Side-chain swaps in a helical minibinder against the endonuclease YncB

The starting design is a 63-residue minibinder that lays two helices across strands and neighboring loops of its target, YncB, a thermonuclease-family endonuclease from Ruminobacter. All structures and binding effects here are model predictions and should not be taken as experimental findings.

Target sequence: MTITGISHGRHRGFFRISGKILLSLLITSLFLTAPAEAAKHRKKAVTSYSYSCTIIRVSDGDTVKCLGSDRKAHKIRLKNIDAPEKSQQYGQESGGYLRGLVLRKKVSVTTFGTDRYGRELSVIHVNGINVNQKMVESGNAWAFRRYLSGNEARIYTGLEASARKNRRGLWKYPNPTEPSVYRHSKKAKRRK

Starting binder sequence: MLEELKKIEQEIVSRAYDLFQMAENNGGFSKEEIDLMLEALEKAAEILDDLQDEAREEEEEEQ

Folding the sequences together gives this model.
């Protein structure tokens, strides 16, 4: 066994990226002509808009990337739902279900805003199917009650109740952990 | 670092869009060839997502 004594290589496994030099050169050249108004602050109307794009990646059960005709990858967070995290129980299955619904397909996206990480908060449709609702109905995501109100709250909580009653997807397990609770406990453990 | 990775991703997807447009406009690409292009793009996007997640976590865990 020629395992080198470079177990310390894990500490040196942190590679130093020379990209800082390339990044600063690129930023300087881009900002010479950049419209300063594009960096204007996020005072935005509460309106929605729609477009079509092709899903090129499913990251987990509520996050996708979509290639639009603007030649950009739109990172989309599915509005109204909270899917199990990748490392959480049922997380791989939830992501796989969404992949089967949308990957490589042209979808309709209705965007209601952008979060601070640049993700579009959106509802998506494929072949007439509301994907956000389908994820909850099939037991592949929770209704995100914290952010639901009005008619959407009735729809999504009803879909979740049906999924729970029929033990669909993640509801086949006893006492599944809410993804927000999972995220909080994981963050608290990391701080220790 | 994170912004550089996002710019690299955007460049890749912009070129992918142009390739898909050429395939549609010129014809001659089979469904299988288009599927291979999409598969390659998905794998590139996956790698870039993982790198972006690592960069974000390093910023949050900075000691």
């Amino acid at each position: 066994m020629t395992i080198t004594g470079i177990s310390h290589g894990r500490h040196r496994g942190f590679f130093r990226i020379s990209g800082k030099i390339l990044l600063s050169l690129l930023i300087t050249s881009l900002f010479l002509t950049a419209p300063a108004e594009a960096a204007k602050h996020r005072k935005k109307a509460v309106t929605s808009y729609s477009y079509s794009c092709t899903i090129i990646r499913v990251s987990d059960g509520d996050t996708v990337k979509c290639l639009g005709s603007d030649r950009k990858a739109h990172k989309i967070r599915l509005k109204n739902i909270d899917a199990p995290e990748k490392s959480q129980q049922y997380g791989q299955e939830s992501g796989g279900y969404l992949r089967g619904l949308v990957l490589r397909k042209k979808v309709s996206v209705t965007t209601f805003g952008t979060d601070r990480y640049g993700r579009e908060l959106s509802v998506i449709h494929v072949n007439g199917i509301n994907v956000n609702q389908k994820m909850v109905e099939s037991g592949n995501a929770w209704a995100f009650r914290r952010y639901l109100s009005g008619n959407e709250a009735r729809i999504y909580t009803g879909l979740e109740a049906s999924a729970r009653k029929n033990r669909r997807g993640l509801w086949k397990y006893p006492n599944p952990t809410e993804p927000s609770v999972y995220r909080h406990s994981k963050k608290a453990k990391r701080r220790k | 670092m994170l912004e550089e990775l996002k710019k690299i991703e955007q460049e890749i997807v912009s070129r992918a869009y142009d390739l898909f447009q050429m395939a549609e406009n010129n014809g001659g690409f089979s469904k299988e060839e288009i599927d291979l292009m999409l598969e390659a793009l998905e794998k590139a996007a996956e790698i870039l997502d993982d790198l972006q997640d690592e960069a974000r976590e390093e910023e949050e865990e900075e000691q």

On binder helix 1, V13, Y17 and F20 cover parts of the target stretch from L67 to A73, while E9 and D18 form salt bridges with target K65 and R71. On helix 2, L38 rests against target R104 and L41 against target I56. Binder E42 pairs with target R99 and R104, E46 lies along target R57, and D49 pairs with target R57 and K65. Near the binder's end, R56 sits close to the like-charged target K75, and E61 reaches target R190.

A script picks the swaps, and each is made on the running best and compared with it.

Trial 1. L41M replaces a helix 2 leucine that rests against target I56. The sequence containing L41M is predicted to bind the target more loosely, so the starting design stays. The variant cannot be placed on the target with confidence, which leaves no reliable new contacts to read. Methionine is hydrophobic too, but it is longer, unbranched and more flexible, and may fit less neatly against I56.

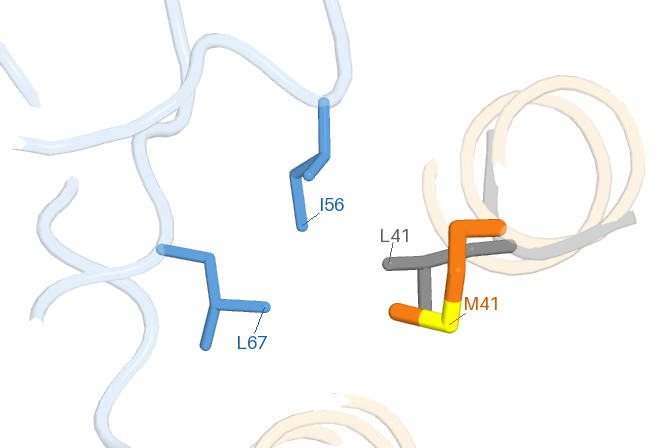
L41M laid onto the earlier design's pose near target I56 and L67, with the old side chain gray, the new one orange and target residues blue. In every panel, a dashed line is a polar contact in that particular model; the text follows the consensus of the predictions, so the two can differ.

Trial 2. S14A changes a helix 1 serine that only grazes target R71. The computed effect on binding is favorable, and S14A is carried forward. The alanine now sits against R71, although binder E42 loses its salt bridge with target R104. An arginine has a nonpolar stem beneath its charged tip, and a methyl group probably suits that surface better than a hydroxyl does. Alanine also favors a helix more than serine, which may contribute.

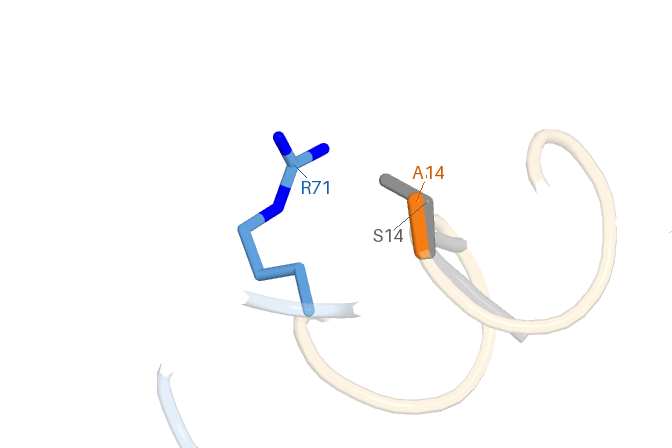
Close-up of S14A with target R71.

Trial 3. D18L puts leucine in place of the helix 1 aspartate that forms a salt bridge with target R71. The predicted outcome is a large loss of affinity, and the swap is dropped. No trustworthy binding arrangement emerges. Leucine branches at the same point as aspartate but has no charge, so the likely problem is that the tip of R71 loses its partner.

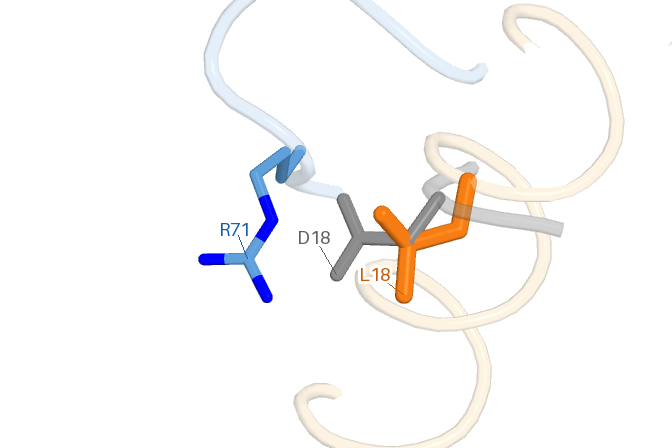
D18L laid onto the earlier design's pose, with target R71.

Trial 4. E46N shortens and neutralizes a helix 2 glutamate that lies along target R57. Versus the running best, E46N is expected to bind worse, and it is not kept. The asparagine still touches R57 and adds a hydrogen bond to it, but the binder moves. Binder E42 regains its bridge to target R104, while binder R56 comes close to the like-charged target K75. That repulsion, or the loss of a negative charge beside R57, may outweigh the added bonds.

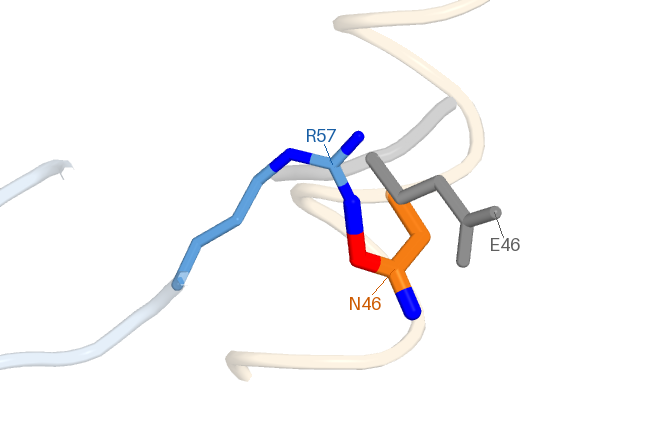
Close-up of E46N with target R57.

Trial 5. E42A trims a helix 2 glutamate that pairs with target R99 and leans on target L103. The resulting binder is predicted to be far looser than the running best and is set aside. Its position on the target is uncertain. Alanine has neither the charge nor the length of glutamate, so it presumably gives up both interactions, and this swap cannot say which matters more.

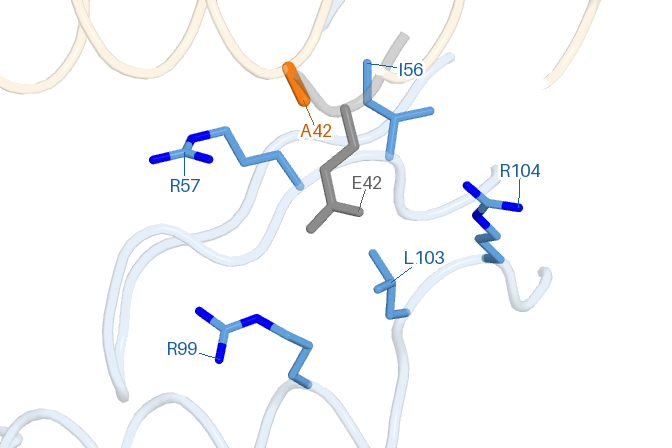
Close-up of E42A with target I56, R57, R99, L103 and R104.

Trial 6. D49G removes a helix 2 side chain that lies against target R57 and forms salt bridges with both R57 and K65. The sequence containing D49G is modelled as binding more loosely, so D49 stays. Glycine hardly reaches either residue, and the binder resettles. Binder D50 takes over a bridge to R57, and binder A45 gains contact with target I56 and a backbone hydrogen bond to R57. Meanwhile, binder E42 loses its bridge to target R99, and binder E46 comes away from R57. The replacements apparently fall short of an acid placed between two positive groups, and glycine may also weaken the helix.

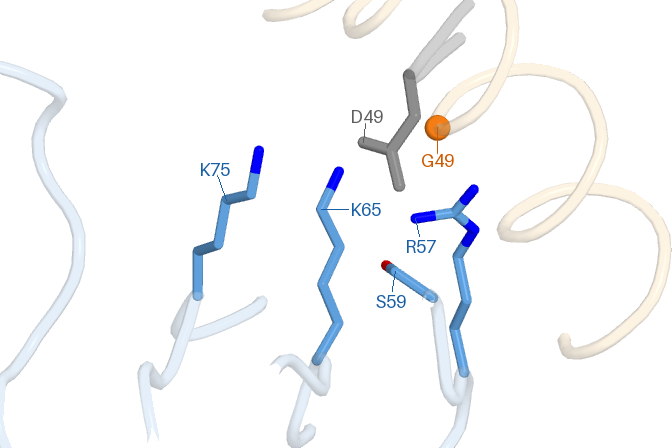
Close-up of D49G with target R57, S59, K65 and K75.

Trial 7. E42D shortens the glutamate that bridges to target R99 and touches target L103 by one methylene, keeping its charge. The computed effect on binding is strongly unfavorable, and the swap is discarded. As with alanine, the prediction settles on no dependable placement. Charge alone therefore seems insufficient here: the side chain probably needs glutamate's length to lie against L103 and still reach R99.

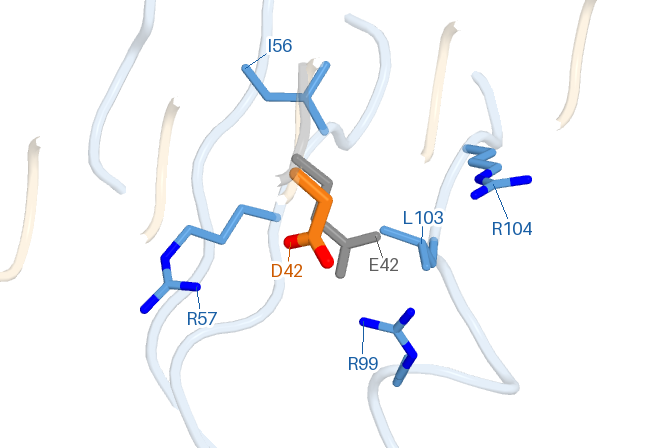
E42D laid onto the earlier design's pose, with target I56, R57, R99, L103 and R104.

Trial 8. L38Y puts an aromatic ring in place of the helix 2 leucine that rests against target R104. The predicted outcome is a large gain of affinity, and the running best now carries S14A+L38Y. Tyrosine keeps the contact with R104 and extends to target T54. The ring probably covers surface that leucine leaves open. Aromatic faces also pair well with arginine through cation-π interactions, though contact alone does not establish that geometry here.

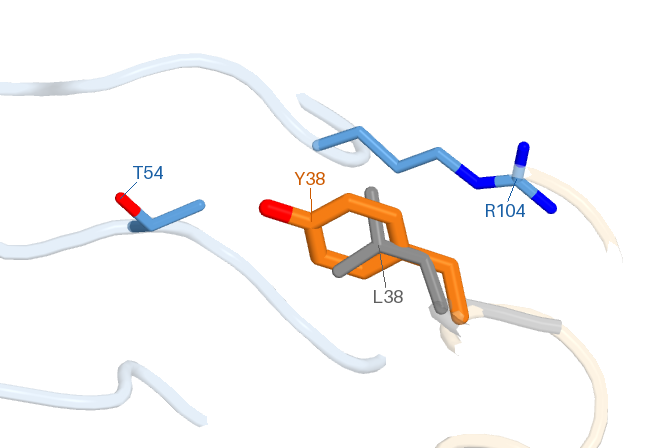
Close-up of L38Y with target T54 and R104.

Trial 9. D49T offers a neutral hydroxyl in place of the aspartate that bridges to target R57 and K65. Versus the running best, D49T is predicted to bind far worse, and it is dropped. Threonine makes a hydrogen bond to K65, but both salt bridges are gone. The binder also changes position, bringing its R56 near the like-charged target K75. Together with D49G, this suggests that the site wants a negative charge and that a hydrogen bond is a poor substitute.

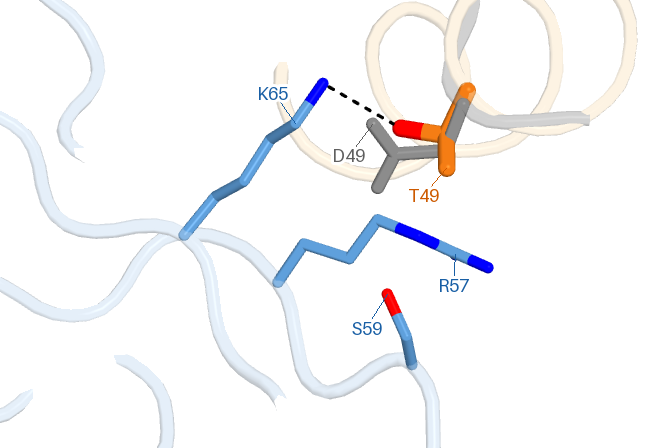
D49T with the old binder laid onto the new pose, showing target R57, S59 and K65.

Trial 10. D18G strips away the side chain that pairs with target R71. The resulting binder is expected to be much looser than the running best, so D18 is retained. Glycine makes no lasting contact with the target, and the binder slides, with its E9 now lying against target K65 and its D49 against target R57. Glycine may soften the helix, but the helix-friendly leucine also fares badly here, so the missing salt bridge is the likelier common cause.

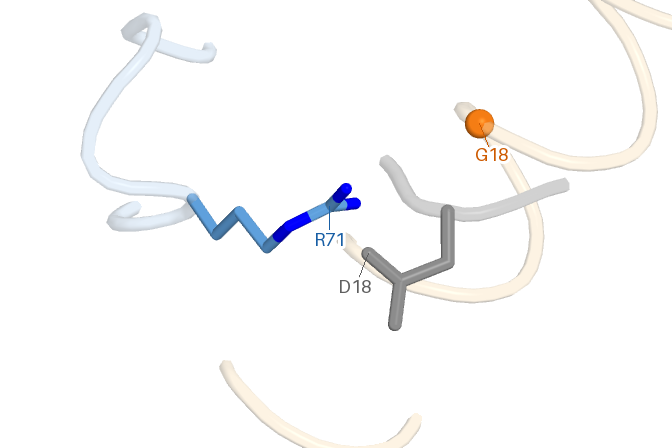
Close-up of D18G with target R71.

Trial 11. K31E reverses the charge of a helix 2 lysine that has no consistent contact with the target. The sequence containing K31E is predicted to bind about as tightly as before, and the running best is unchanged. The glutamate also stays clear of the target. Elsewhere, binder E9 settles against target K65 and binder R56 against target Y117, with no evident benefit. Adding negative charge does not seem to help where there is no partner within reach.

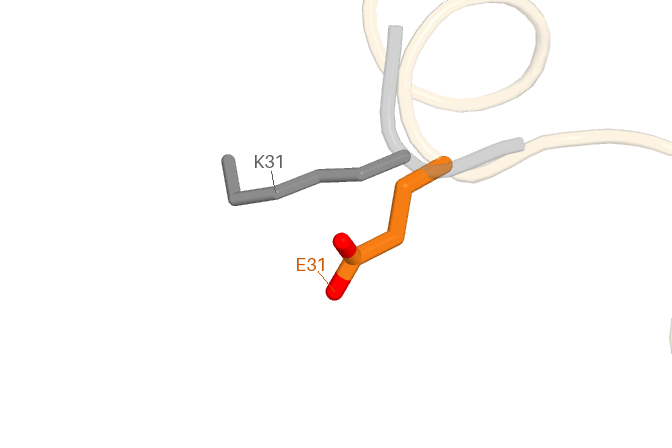
Close-up of K31E, with no target residue near enough to be drawn.

Trial 12. Y17F removes the hydroxyl from the helix 1 tyrosine that lies across target L67, G68, S69 and R71. The computed effect on binding is essentially nil, and the tyrosine stays. Phenylalanine covers the same residues, while binder E9 gains contact with target K65 and binder Q10 hydrogen-bonds to the backbone of target A73. The ring appears to do the work at this position, with little help from the hydroxyl.

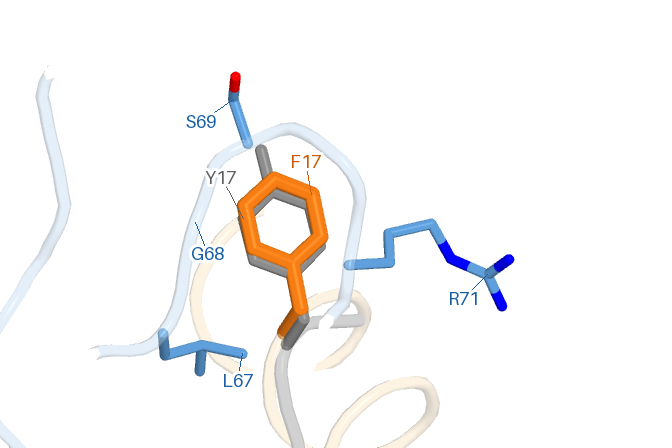
Close-up of Y17F with target L67, G68, S69 and R71.

Trial 13. E60V replaces a glutamate near the end of helix 2 that makes no regular contact with the target. The predicted outcome is no real change in affinity, and the swap is not taken up. Valine finds no partner either, which is probably why trading a charge for a hydrophobic group matters so little here.

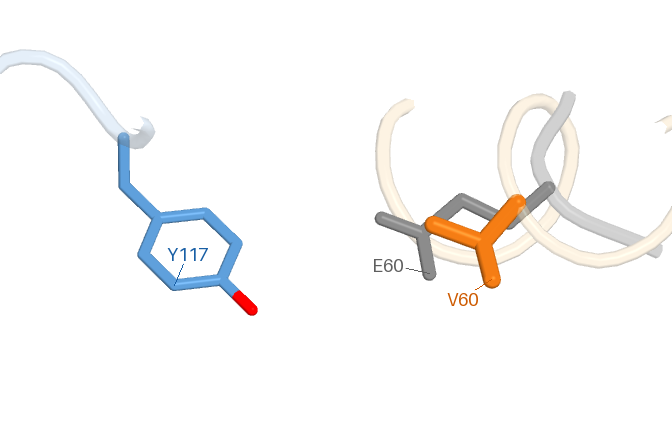
Close-up of E60V with target Y117.

Trial 14. V13L enlarges the helix 1 valine that nestles against target K72 and A73. Versus the running best, V13L is modelled as binding far worse, and it is left behind. Leucine touches target I56 and A73 but not K72, and the binder is displaced, with its F20 losing contact with target L67. New contacts appear between binder Q10 and the backbone of target A73, binder D18 and target R71, and binder D49 and target R57. Even so, the longer side chain seems to pry helix 1 out of a close fit.

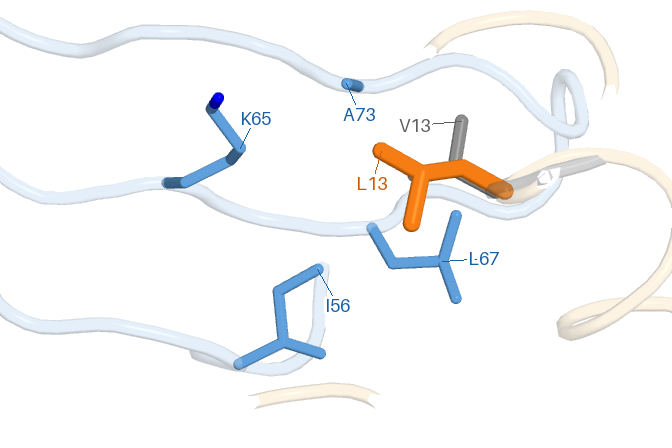
V13L with the old binder laid onto the new pose, showing target I56, K65, L67 and A73.

Trial 15. Q10Y puts a ring in place of the helix 1 glutamine that hydrogen-bonds to the backbone of target R71. The resulting binder is predicted to be far looser than the running best and is not kept. Tyrosine leans on R71 without that hydrogen bond, and the binder sits differently. Binder V13 leaves target K72 and A73, and binder A14 leaves R71. Binder E9 and Q52 gain contacts with target K65, as does binder Y17 with target I56. The ring probably costs both a backbone anchor and the snug seating of its neighbors.

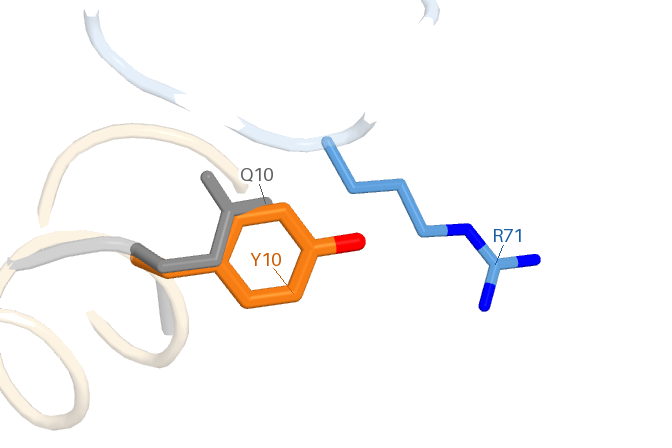
Q10Y with the old binder laid onto the new pose, showing target R71.

Trial 16. L41I exchanges the leucine resting against target I56 for its isomer. The sequence containing L41I is expected to bind with roughly unchanged tightness, so leucine stays. Isoleucine keeps the I56 contact, although the binder moves. Given the methionine result, which came on an earlier design, this spot may prefer a compact, branched hydrophobic side chain without caring much where the branch falls.

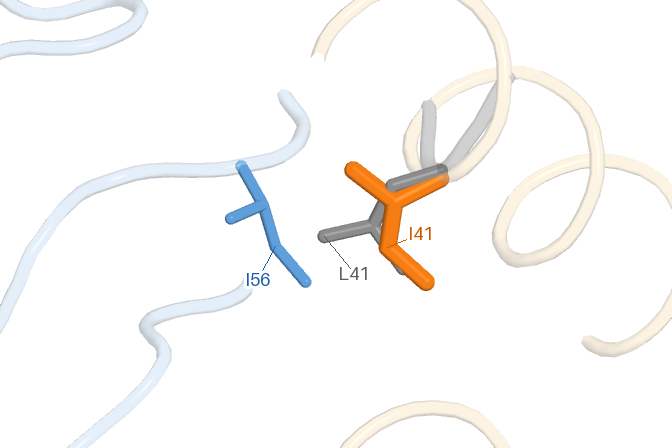
L41I with the old binder laid onto the new pose, showing target I56.

Trial 17. E42Q keeps the length but removes the charge of the glutamate that now touches target R57 and L103 and bridges to target R99. The computed effect on binding is strongly unfavorable, and E42 is retained. Glutamine holds on to L103 but loses the R57 contact and the R99 bridge. Binder D49 gains contact with R57 and a hydrogen bond to target S59, while binder R56 approaches the like-charged target K75. Read alongside E42A and E42D, this suggests that the position needs length and charge together.

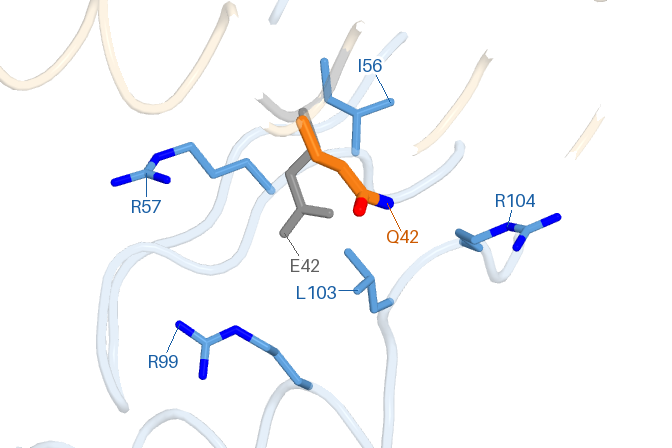
Close-up of E42Q with target I56, R57, R99, L103 and R104.

Trial 18. D18Y puts tyrosine in place of the aspartate paired with target R71. The predicted outcome is a large loss of affinity, and the swap is dropped. The ring lies against R71, but the salt bridge is gone and the binder is repositioned. Binder V13 loses target K72 and A73, and binder A14 loses R71. In exchange, binder E9 touches target K65, binder Y17 touches target I56, and binder Q10 bonds to the backbone of target A73. With leucine, glycine and tyrosine all faring badly, the negative charge looks like the important feature.

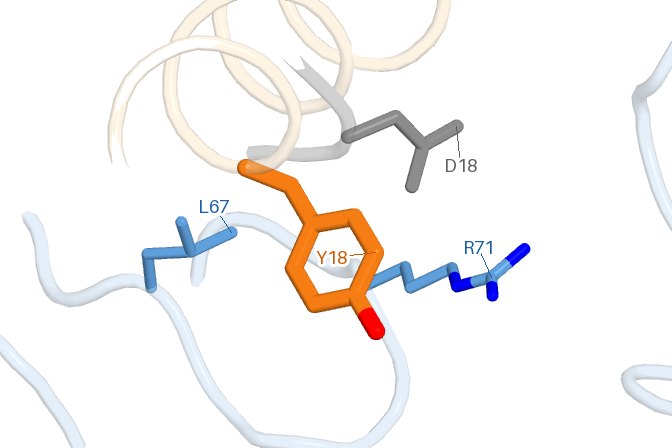
D18Y with the old binder laid onto the new pose, showing target L67 and R71.

The best design overall is S14A+L38Y, which is predicted to bind far better than the start. Its interface is modelled with confidence and includes a salt bridge from binder D35 to target R104.

Final binder sequence: MLEELKKIEQEIVARAYDLFQMAENNGGFSKEEIDLMYEALEKAAEILDDLQDEAREEEEEEQ

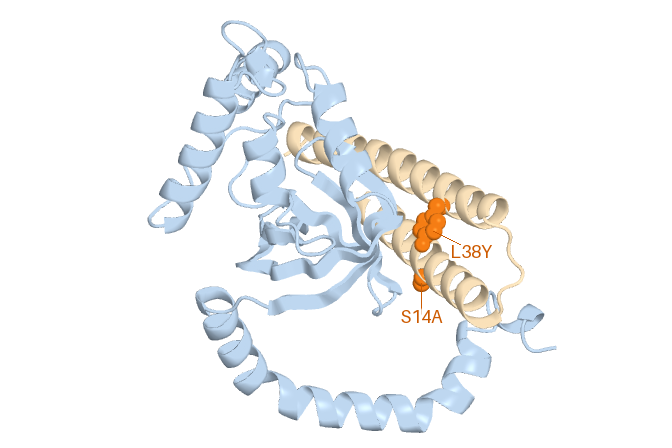
The whole final complex, with the target pale blue, the binder pale orange and the side chains changed from the start as orange spheres.

For this target, the predictions favor acids placed directly against its positive residues: binder D18 at target R71, binder E42 at target R99, and binder D49 between target R57 and K65. Position 42 seems to need glutamate's full reach, and glutamate also does better than asparagine at 46, beside target R57.

Around those charges, the predictions favor a close fit. On helix 1, that means glutamine at 10 for the target backbone, valine at 13 against target K72 and A73, alanine at 14 against target R71, and tyrosine or phenylalanine at 17 over the L67 to R71 stretch. On helix 2, it means leucine or isoleucine at 41 against target I56, and tyrosine at 38 across target T54 and R104, the swap with the largest predicted gain.

The changes to avoid are neutralizing those acids, shortening E42, adding bulk at 10 or 13, and using methionine at 41. An arginine next door is not enough reason to add a ring, since tyrosine is predicted to help at 38 but to hurt at 10 and 18, where it replaces a polar interaction. The swaps at 31 and 60, which do not engage the target, make little predicted difference.